# Substitutions in a minibinder against a phage tail assembly protein

The target was a phage tail assembly protein from Enterobacterales.

Target sequence: MSVTLTTPIKRGNIEVTTIAISNTIKQAGSLRGLRLVDVLNFDYDAVSTLLTRVTAPALTAADIAGLDTGDFVALIEEITPFLTKAAPSVPNVAETGSK

Starting binder sequence: EEEEIERLEEKIAREARKFLLLVRFDVKREGIDSFIEEEVDEIQSHGAFFHPERIERLLNRVLKISKDPKLKEELTKSFRKYRRLHRELERLLS

A model of the two together, with the target as the first chain:
């Protein structure tokens, strides 16, 4: 479960070319301090925070904001299955659409 | 039947959310267009994911102002998937 970056992240003399998604994404602790509804709505700040916790090597918010767009999309696709499994009852967020 | 409609609605909402996430990603990098920020906020806060004309209007605005061709490509792909799913829902409800 990893993404090969098209635009490596530089860490001093080392280039980070591969980002793995840690198994901690399966644990409720990865959502600490986050509203589940924001994560399920793909709120950017919530998703960015989650990525800083579950990426290996860990990405900072600045690293995420600087990602190539294709790499960002690839990371989102890697984490999406875990988000849909963790909260099968997402319809509560859509309730505002019925007003 | 009804379960199929709910599943399709969930797919539509998820694709709309992915679309809006990509728009936010571009805004964070390139700065602010007030129409884009306001429209994204309104759609997300009201859960208004079932108005393809609003999503398309947002796409067209981003295509005009974004300087990232890869973002434009990804948004267009996401919108095409969203529109296809929404059209399928329209058939089921007709």
């Amino acid at each position: 479960m990893s993404v090969t970056l098209t635009t490596p992240i530089k860490r001093g003399n080392i280039e980070v070319t591969t980002i793995a998604i840690s198994n901690t994404i399966k644990q409720a602790g990865s959502l600490r301090g986050l509203r589940l509804v924001d994560v399920l709505n793909f709120d950017y700040d919530a998703v960015s925070t989650l990525l800083t916790r579950v990426t290996a090597p860990a990405l900072t918010a600045a690293d995420i904001a600087g990602l190539d767009t294709g790499d960002f999309v690839a990371l989102i696709e890697e984490i999406t299955p875990f988000l849909t499994k963790a909260a099968p009852s997402v319809p509560n967020v859509a309730e505002t659409g019925s007003k | 039947e009804e379960e199929e409609i709910e599943r399709l609605e969930e797919k539509i909402a998820r694709e709309a959310r992915k679309f809006l996430l990509l728009v936010r990603f571009d805004v964070k990098r390139e700065g602010i267009d007030s129409f884009i920020e306001e429209e994204v906020d309104e759609i997300q806060s009201h859960g208004a994911f079932f108005h393809p004309e609003r999503i398309e209007r947002l796409l067209n605005r981003v295509l005009k102002i974004s300087k990232d061709p890869k973002l434009k490509e990804e948004l267009t792909k996401s919108f095409r998937k969203y529109r296809r799913l929404h059209r399928e829902l329209e058939r089921l409800l007709s």

All structures and binding effects described here were computed, not measured.

## K70->E

The model indicated that K70->E weakened the interface with the target. In the starting design, K70 on binder helix 4 formed a salt bridge with target D68 and rested against target T69 and G70. Glutamate kept the T69 contact and hydrogen-bonded to the target G70 backbone, but placed a negative charge beside the aspartate. Trading attraction for repulsion probably outweighed the new bond. The starting design remained the template, the best design so far and the basis for the next candidate.

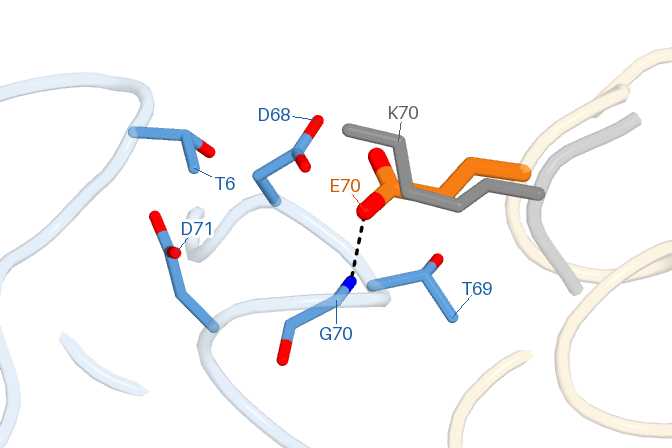
K70->E near target D68, T69 and G70, with the old side chain in gray, the new one in orange and target residues in blue. Each close-up shows one of several predicted models, with close polar atoms joined by dashes; the discussion ignores those that don't recur across predictions.

## L21->F + K28->S + R29->W

When L21->F + K28->S + R29->W was modeled, the complex was strongly destabilized. All three positions lay on binder helix 1. In the template, L21 nestled among target F42, Y44, F72 and I76, K28 touched target Y44 and paired with D45, and R29 hydrogen-bonded to target T69. The candidate could not be placed reliably and was dropped. Added bulk and the removal of two positive charges were both plausible causes.

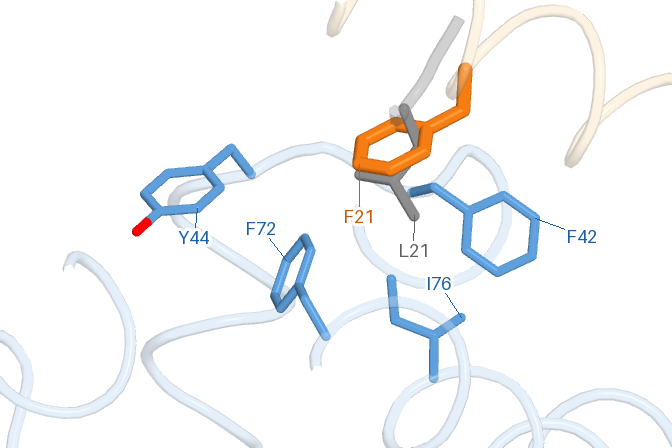
L21->F with target F42, Y44, F72 and I76.

## L21->R + L71->N

With L21->R + L71->N, the binder's predicted hold on the target loosened sharply. Binder L21 had occupied the hydrophobic patch around target F42 and F72, while L71 on helix 4 had leaned against target T69. No dependable binding geometry emerged for the replacements. Burying a charge among aromatic rings is usually costly, which made arginine a likely culprit, although asparagine could also have contributed. The template was kept.

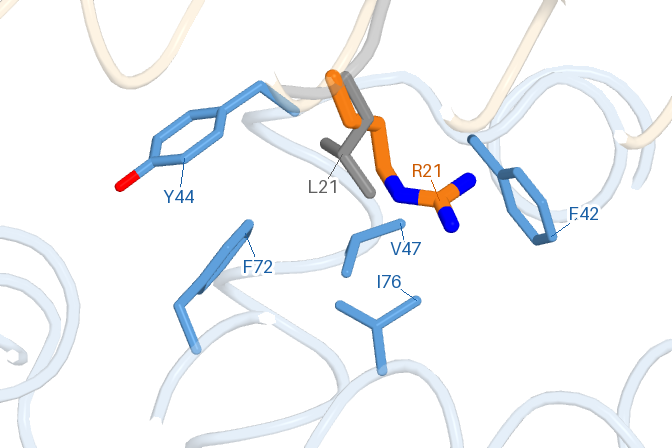
L21->R, laid onto the template's pose, with target F42, Y44, V47, F72 and I76.

## L21->V + F25->K + F49->Q

Introducing L21->V + F25->K + F49->Q greatly lowered the binder's predicted affinity. Binder F25, one helical turn from L21, had contacted target Y44, A65, L67, T69 and F72, whereas binder loop residue F49 had no consistent partner on the target. The candidate's placement was uncertain. A shorter side chain at 21 and a charged one at 25 may together have stripped the interface of its hydrophobic center. None of the substitutions was retained.

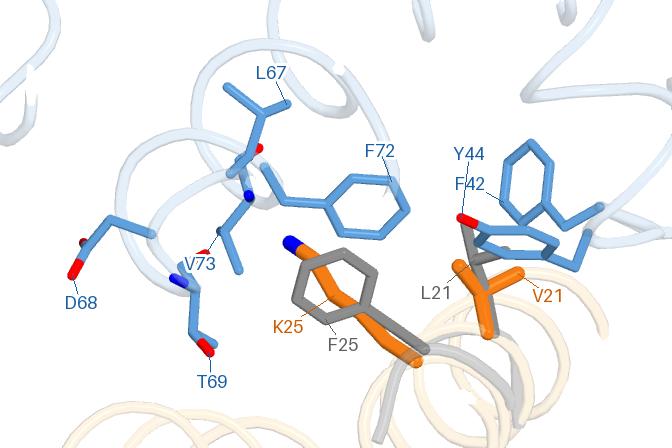
F25->K and L21->V, laid onto the template's pose, with target F42, Y44, L67, T69 and F72.

## R29->H

With R29->H, the modeled complex seemed more loosely bound. Binder R29 had reached from helix 1 to hydrogen-bond with target T69, but the candidate's structure was too uncertain to assign contacts to histidine. Being shorter and mostly uncharged, histidine may have been a poor stand-in for arginine's long, flexible hydrogen-bond donor. The template kept R29.

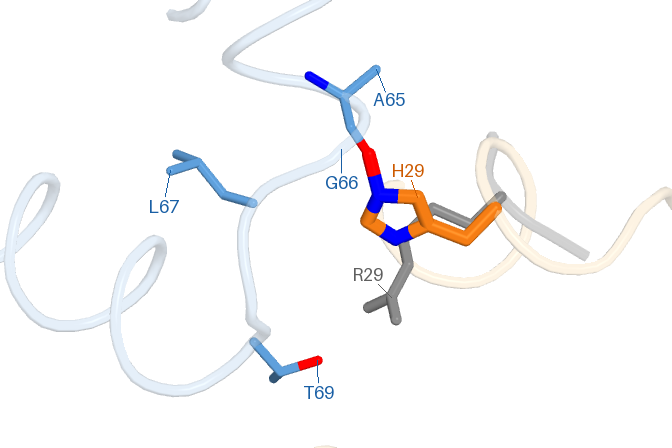
R29->H with target A65, G66, L67 and T69.

## K28->R + R29->V

For K28->R + R29->V, the computed binding verdict was strongly unfavorable. Binder K28 had formed a salt bridge with target D45, next to the hydrogen bond from binder R29 to target T69. Arginine preserved the charge at 28 in a different shape, while valine's side chain could not hydrogen-bond at all. Without a trustworthy arrangement of the two chains, the loss could not be assigned to either substitution, and both were discarded.

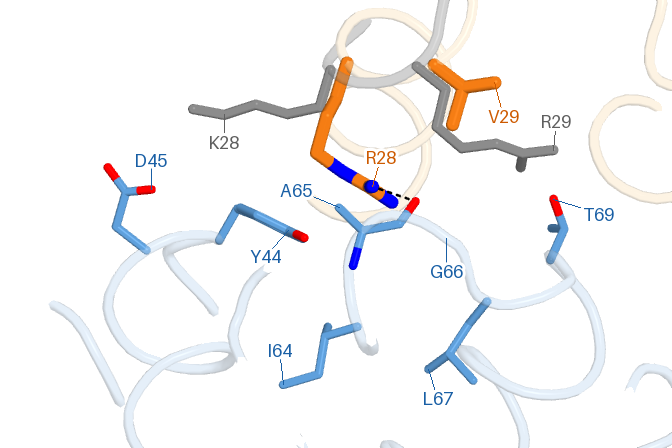
K28->R and R29->V with target Y44, D45, A65 and T69.

## L21->F

According to the model, L21->F alone severely weakened the interface. Binder L21 had fitted between target F42, Y44, F72 and I76, and with phenylalanine there the binder found no well-defined position. An aromatic ring might seem a natural partner for this patch, but it was probably too large or too rigid for the space. This substitution could by itself have explained the poor showing of L21->F + K28->S + R29->W. The template kept leucine.

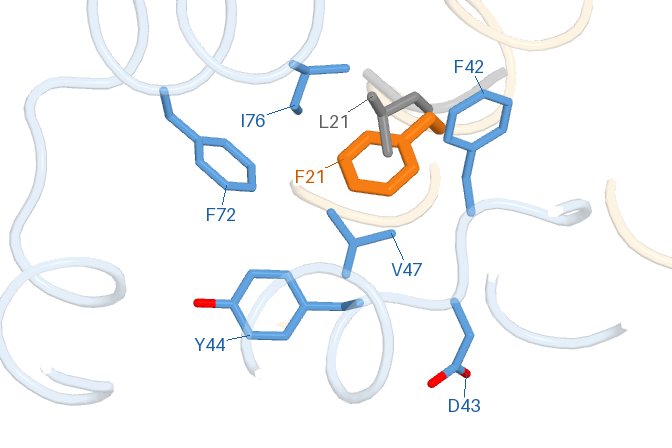
L21->F with target F42, D43, Y44, V47, F72 and I76.

## R24->Q

When R24->Q was modeled, the complex was stabilized. On binder helix 1, R24 had simply lain against target Y44. Glutamine preserved that contact and added a hydrogen bond to the tyrosine's backbone, suggesting that the shorter, neutral amide suited the site better. Other helix 1 residues also gained contacts: R14 met target T80, R17 bonded to the target L40 backbone, and L21 reached target V47. This candidate became the template.

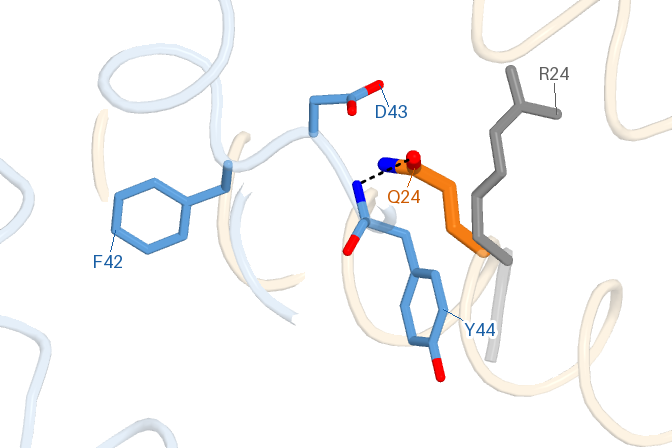
R24->Q with target F42, D43 and Y44.

## K18->H + R29->W

With K18->H + R29->W, the binder's hold was predicted to loosen greatly. K18 on binder helix 1 had lain along target F42 and T80 and formed a salt bridge with E77, while binder R29 had bonded to target T69. The new contacts could not be established. Histidine probably lacked the reach and charge for the salt bridge, and tryptophan was a bulky replacement for arginine, but their effects were not separated. Neither was carried forward.

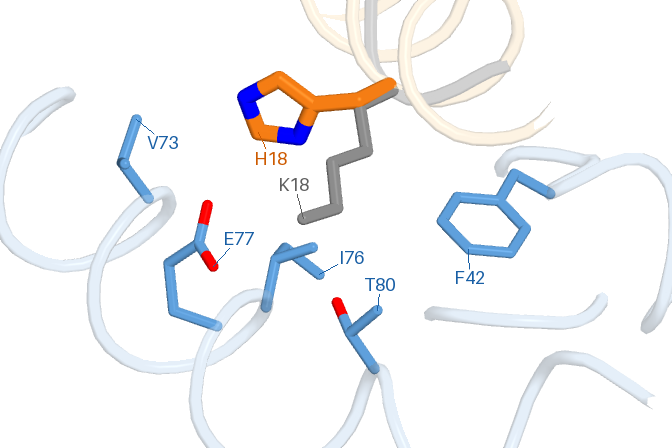
K18->H, laid onto the template's pose, with target F42, E77 and T80.

## R17->N + L21->G

Introducing R17->N + L21->G cut the expected affinity steeply. R17 on binder helix 1 had bonded to the target L40 backbone and rested against N41 and F42. Binder L21 had touched target F42, Y44, V47, F72 and I76. The model gave no reliable bound structure. Glycine would have left the hydrophobic patch uncovered and also tends to destabilize helices, though shortening residue 17 may have added to the loss. The template was unchanged.

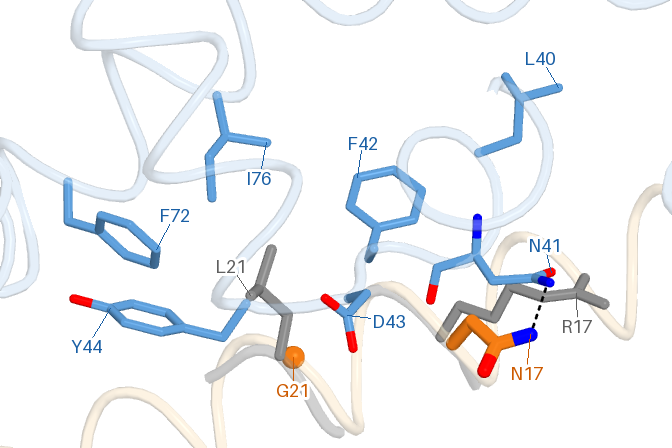
L21->G and R17->N with target L40, N41, F42, Y44, F72 and I76.

## K70->E + E74->I

With K70->E + E74->I, the complex seemed more tightly bound in the prediction. On binder helix 4, position 70 again exchanged its salt bridge with target D68 for a like-charge encounter. Binder E74 had rested against target V73, whereas I74 only grazed T69 and V73. Binder R14 also lost its contact with target T80.

These contacts did not explain the gain. Since K70->E alone had hurt an earlier template, a nonpolar residue near target V73 may have helped, or removing E74 may have spared E70 a repulsion within the helix. E74->I was not tested alone. Both substitutions joined R24->Q in the template.

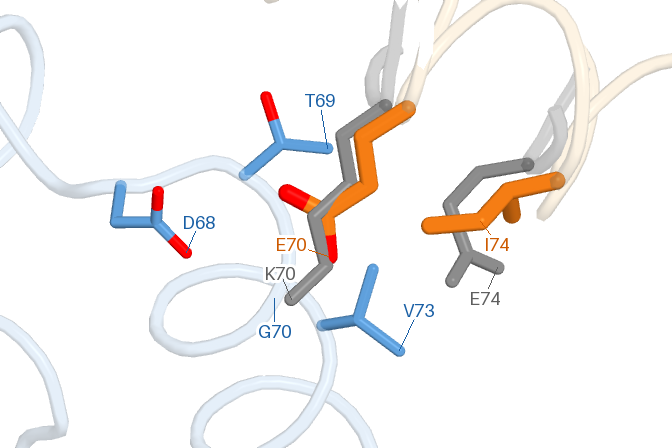
K70->E and E74->I with target D68, T69, G70 and V73.

## R17->N + E70->G + L71->Y

The predicted verdict on R17->N + E70->G + L71->Y was very unfavorable for binding. In the template, binder R17 hydrogen-bonded to target N41 and the L40 backbone, binder E70 sat near target D68, and binder L71 touched target T69. How the candidate sat on the target was unclear. Any relief from removing the negative charge was apparently outweighed, perhaps by a more flexible helix 4, tyrosine's bulk or asparagine's shorter reach. The candidate was set aside.

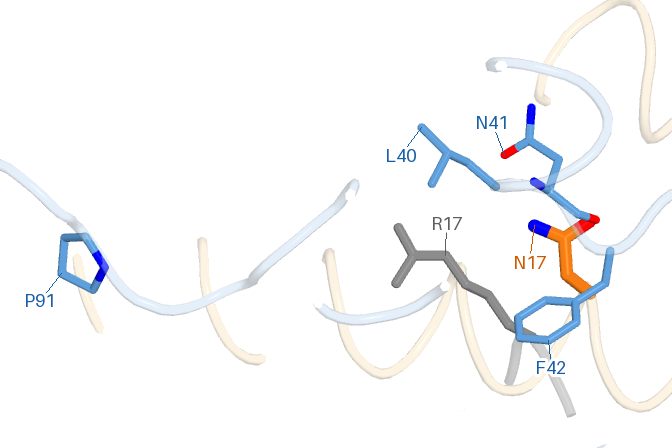
R17->N with target L40, N41, F42 and P91.

## E1->S + L21->I + Q44->R

The model indicated that E1->S + L21->I + Q44->R strengthened the interface. Q44 on binder helix 2 had hydrogen-bonded with target N41. Arginine bonded to the backbones of target N41 and F42 and formed a salt bridge with D43, which also gained a hydrogen bond from binder Q24. Binder I21 retained leucine's contacts with target F42, Y44, V47 and F72 but lost I76. Neither residue at the binder's N-terminus engaged the target consistently.

The polar network around target D43 offered the likeliest explanation, although no candidate isolated it. All three substitutions entered the template.

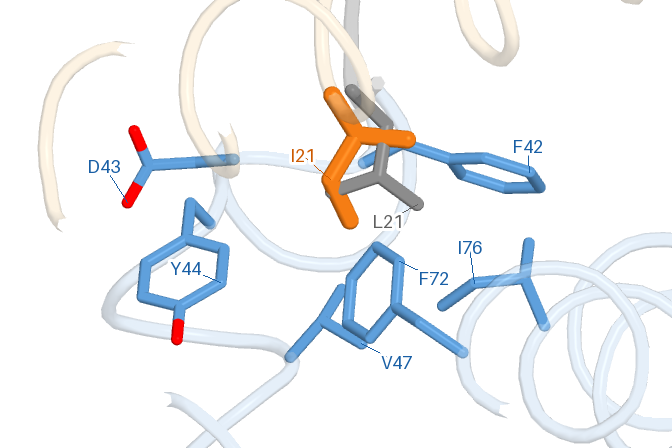
L21->I with target F42, Y44, V47, F72 and I76.

## R14->Y

When R14->Y was modeled, the complex was greatly destabilized. R14 on binder helix 1 had only brushed target T80 and T84. Tyrosine settled against both and against target F42, while binder K18 lost its close packing with target E77. The fuller contact at 14 did not account for so large a decline. The ring may have disturbed neighboring side chains, or the lost positive charge may have mattered. The template kept R14.

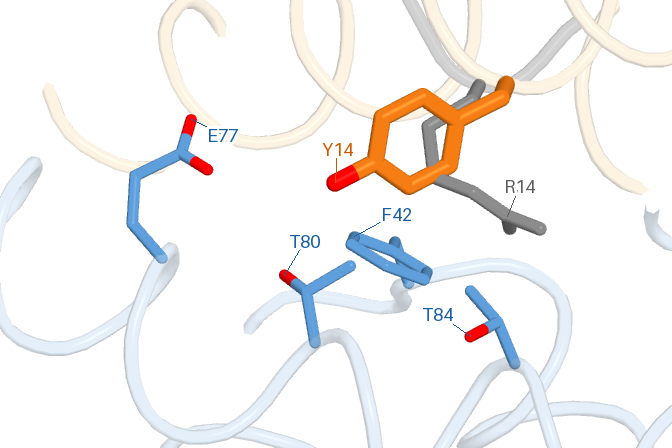
R14->Y with target F42, E77, T80 and T84.

## R17->G + R29->H

With R17->G + R29->H, the computed hold on the target became much looser. Binder G17 lost arginine's hydrogen bonds to target L40 and N41 and scarcely reached N41 and F42. Binder H29 bonded to the target A65 backbone instead of T69. Binder Q24 lost its bond to target D43 and binder R44 its packing against N41, although binder R14 and F49 gained contacts with target F42 and N41, respectively. R29->H had already been unfavorable alone, and the thinner polar network probably compounded it. The template stood.

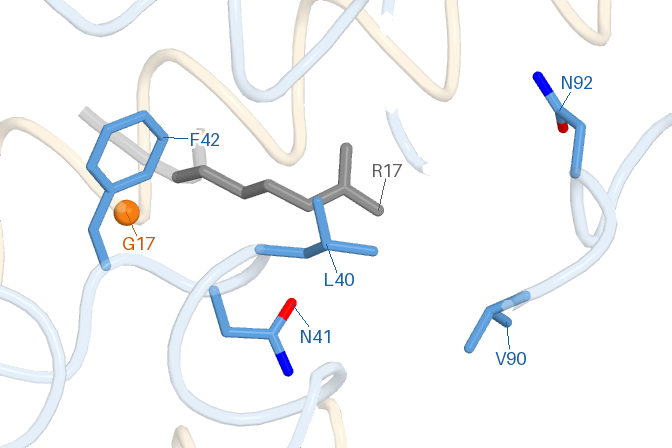
R17->G with target L40, N41, F42, V90 and N92.

## R14->Y + R17->N + V27->M

Introducing R14->Y + R17->N + V27->M left the predicted affinity about the same. Binder Y14 lay against target F42 and T80. Binder N17 lost the bond to the target L40 backbone but still bonded to N41 and touched F42. Position 27, also on helix 1, had no lasting target contact before or after. Packing was lost between binder K18 and target E77, and between binder R44 and target D43.

Because R14->Y alone had been so costly, one or both companions apparently compensated. A smaller residue at 17 may have made room for tyrosine, but the contacts did not settle this. The template was retained.

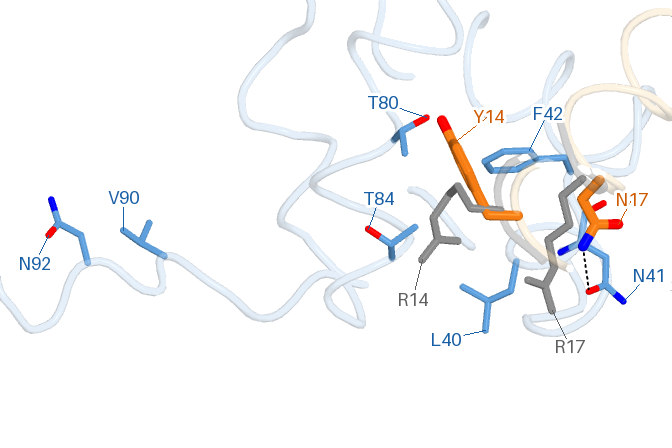
R17->N and R14->Y with target L40, N41, F42, T80 and T84.

## The final design and what the target favored

The best design carried E1->S + L21->I + R24->Q + Q44->R + K70->E + E74->I. It was predicted to bind far better than the starting design, and its interface was modeled with confidence.

Final binder sequence: SEEEIERLEEKIAREARKFLILVQFDVKREGIDSFIEEEVDEIRSHGAFFHPERIERLLNRVLKISKDPELKEILTKSFRKYRRLHRELERLLS

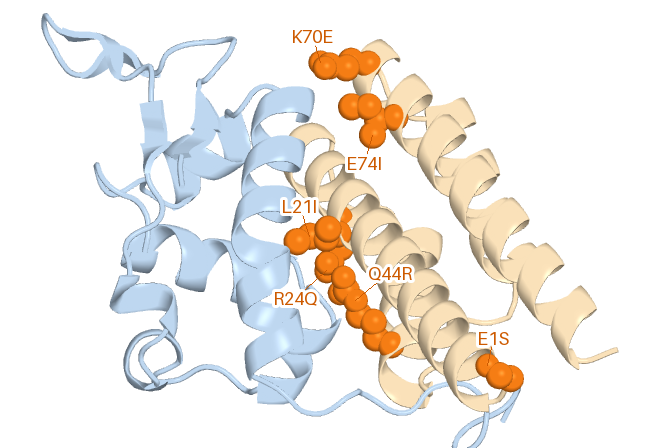
The final complex, with the target in pale blue, the binder in pale orange and side chains that differ from the start as orange spheres.

The predictions favored a hydrophobic center on binder helix 1, where I21, L22 and F25 covered the patch formed by target F42, Y44, V47, F72 and V73. Position 21 suited leucine or isoleucine. Phenylalanine was strongly disfavored there, as were the combinations containing arginine, valine or glycine at 21 or lysine at 25.

Around that center, the favored designs had long, basic side chains: binder K18, K28 and R44 paired with target E77, D45 and D43, respectively, while binder R17 bonded to target L40 and N41, and binder R29 to target T69. Positive charge was not always preferred, since glutamine outperformed arginine at 24. On helix 4, the best design placed nonpolar L71 and I74 against target T69 and V73.

The predictions argued against replacing binder R29, against combinations that put glycine in the interface helices, and against K70->E or R14->Y alone. Both of those fared better alongside other substitutions, so their value appeared to depend on the surrounding side chains.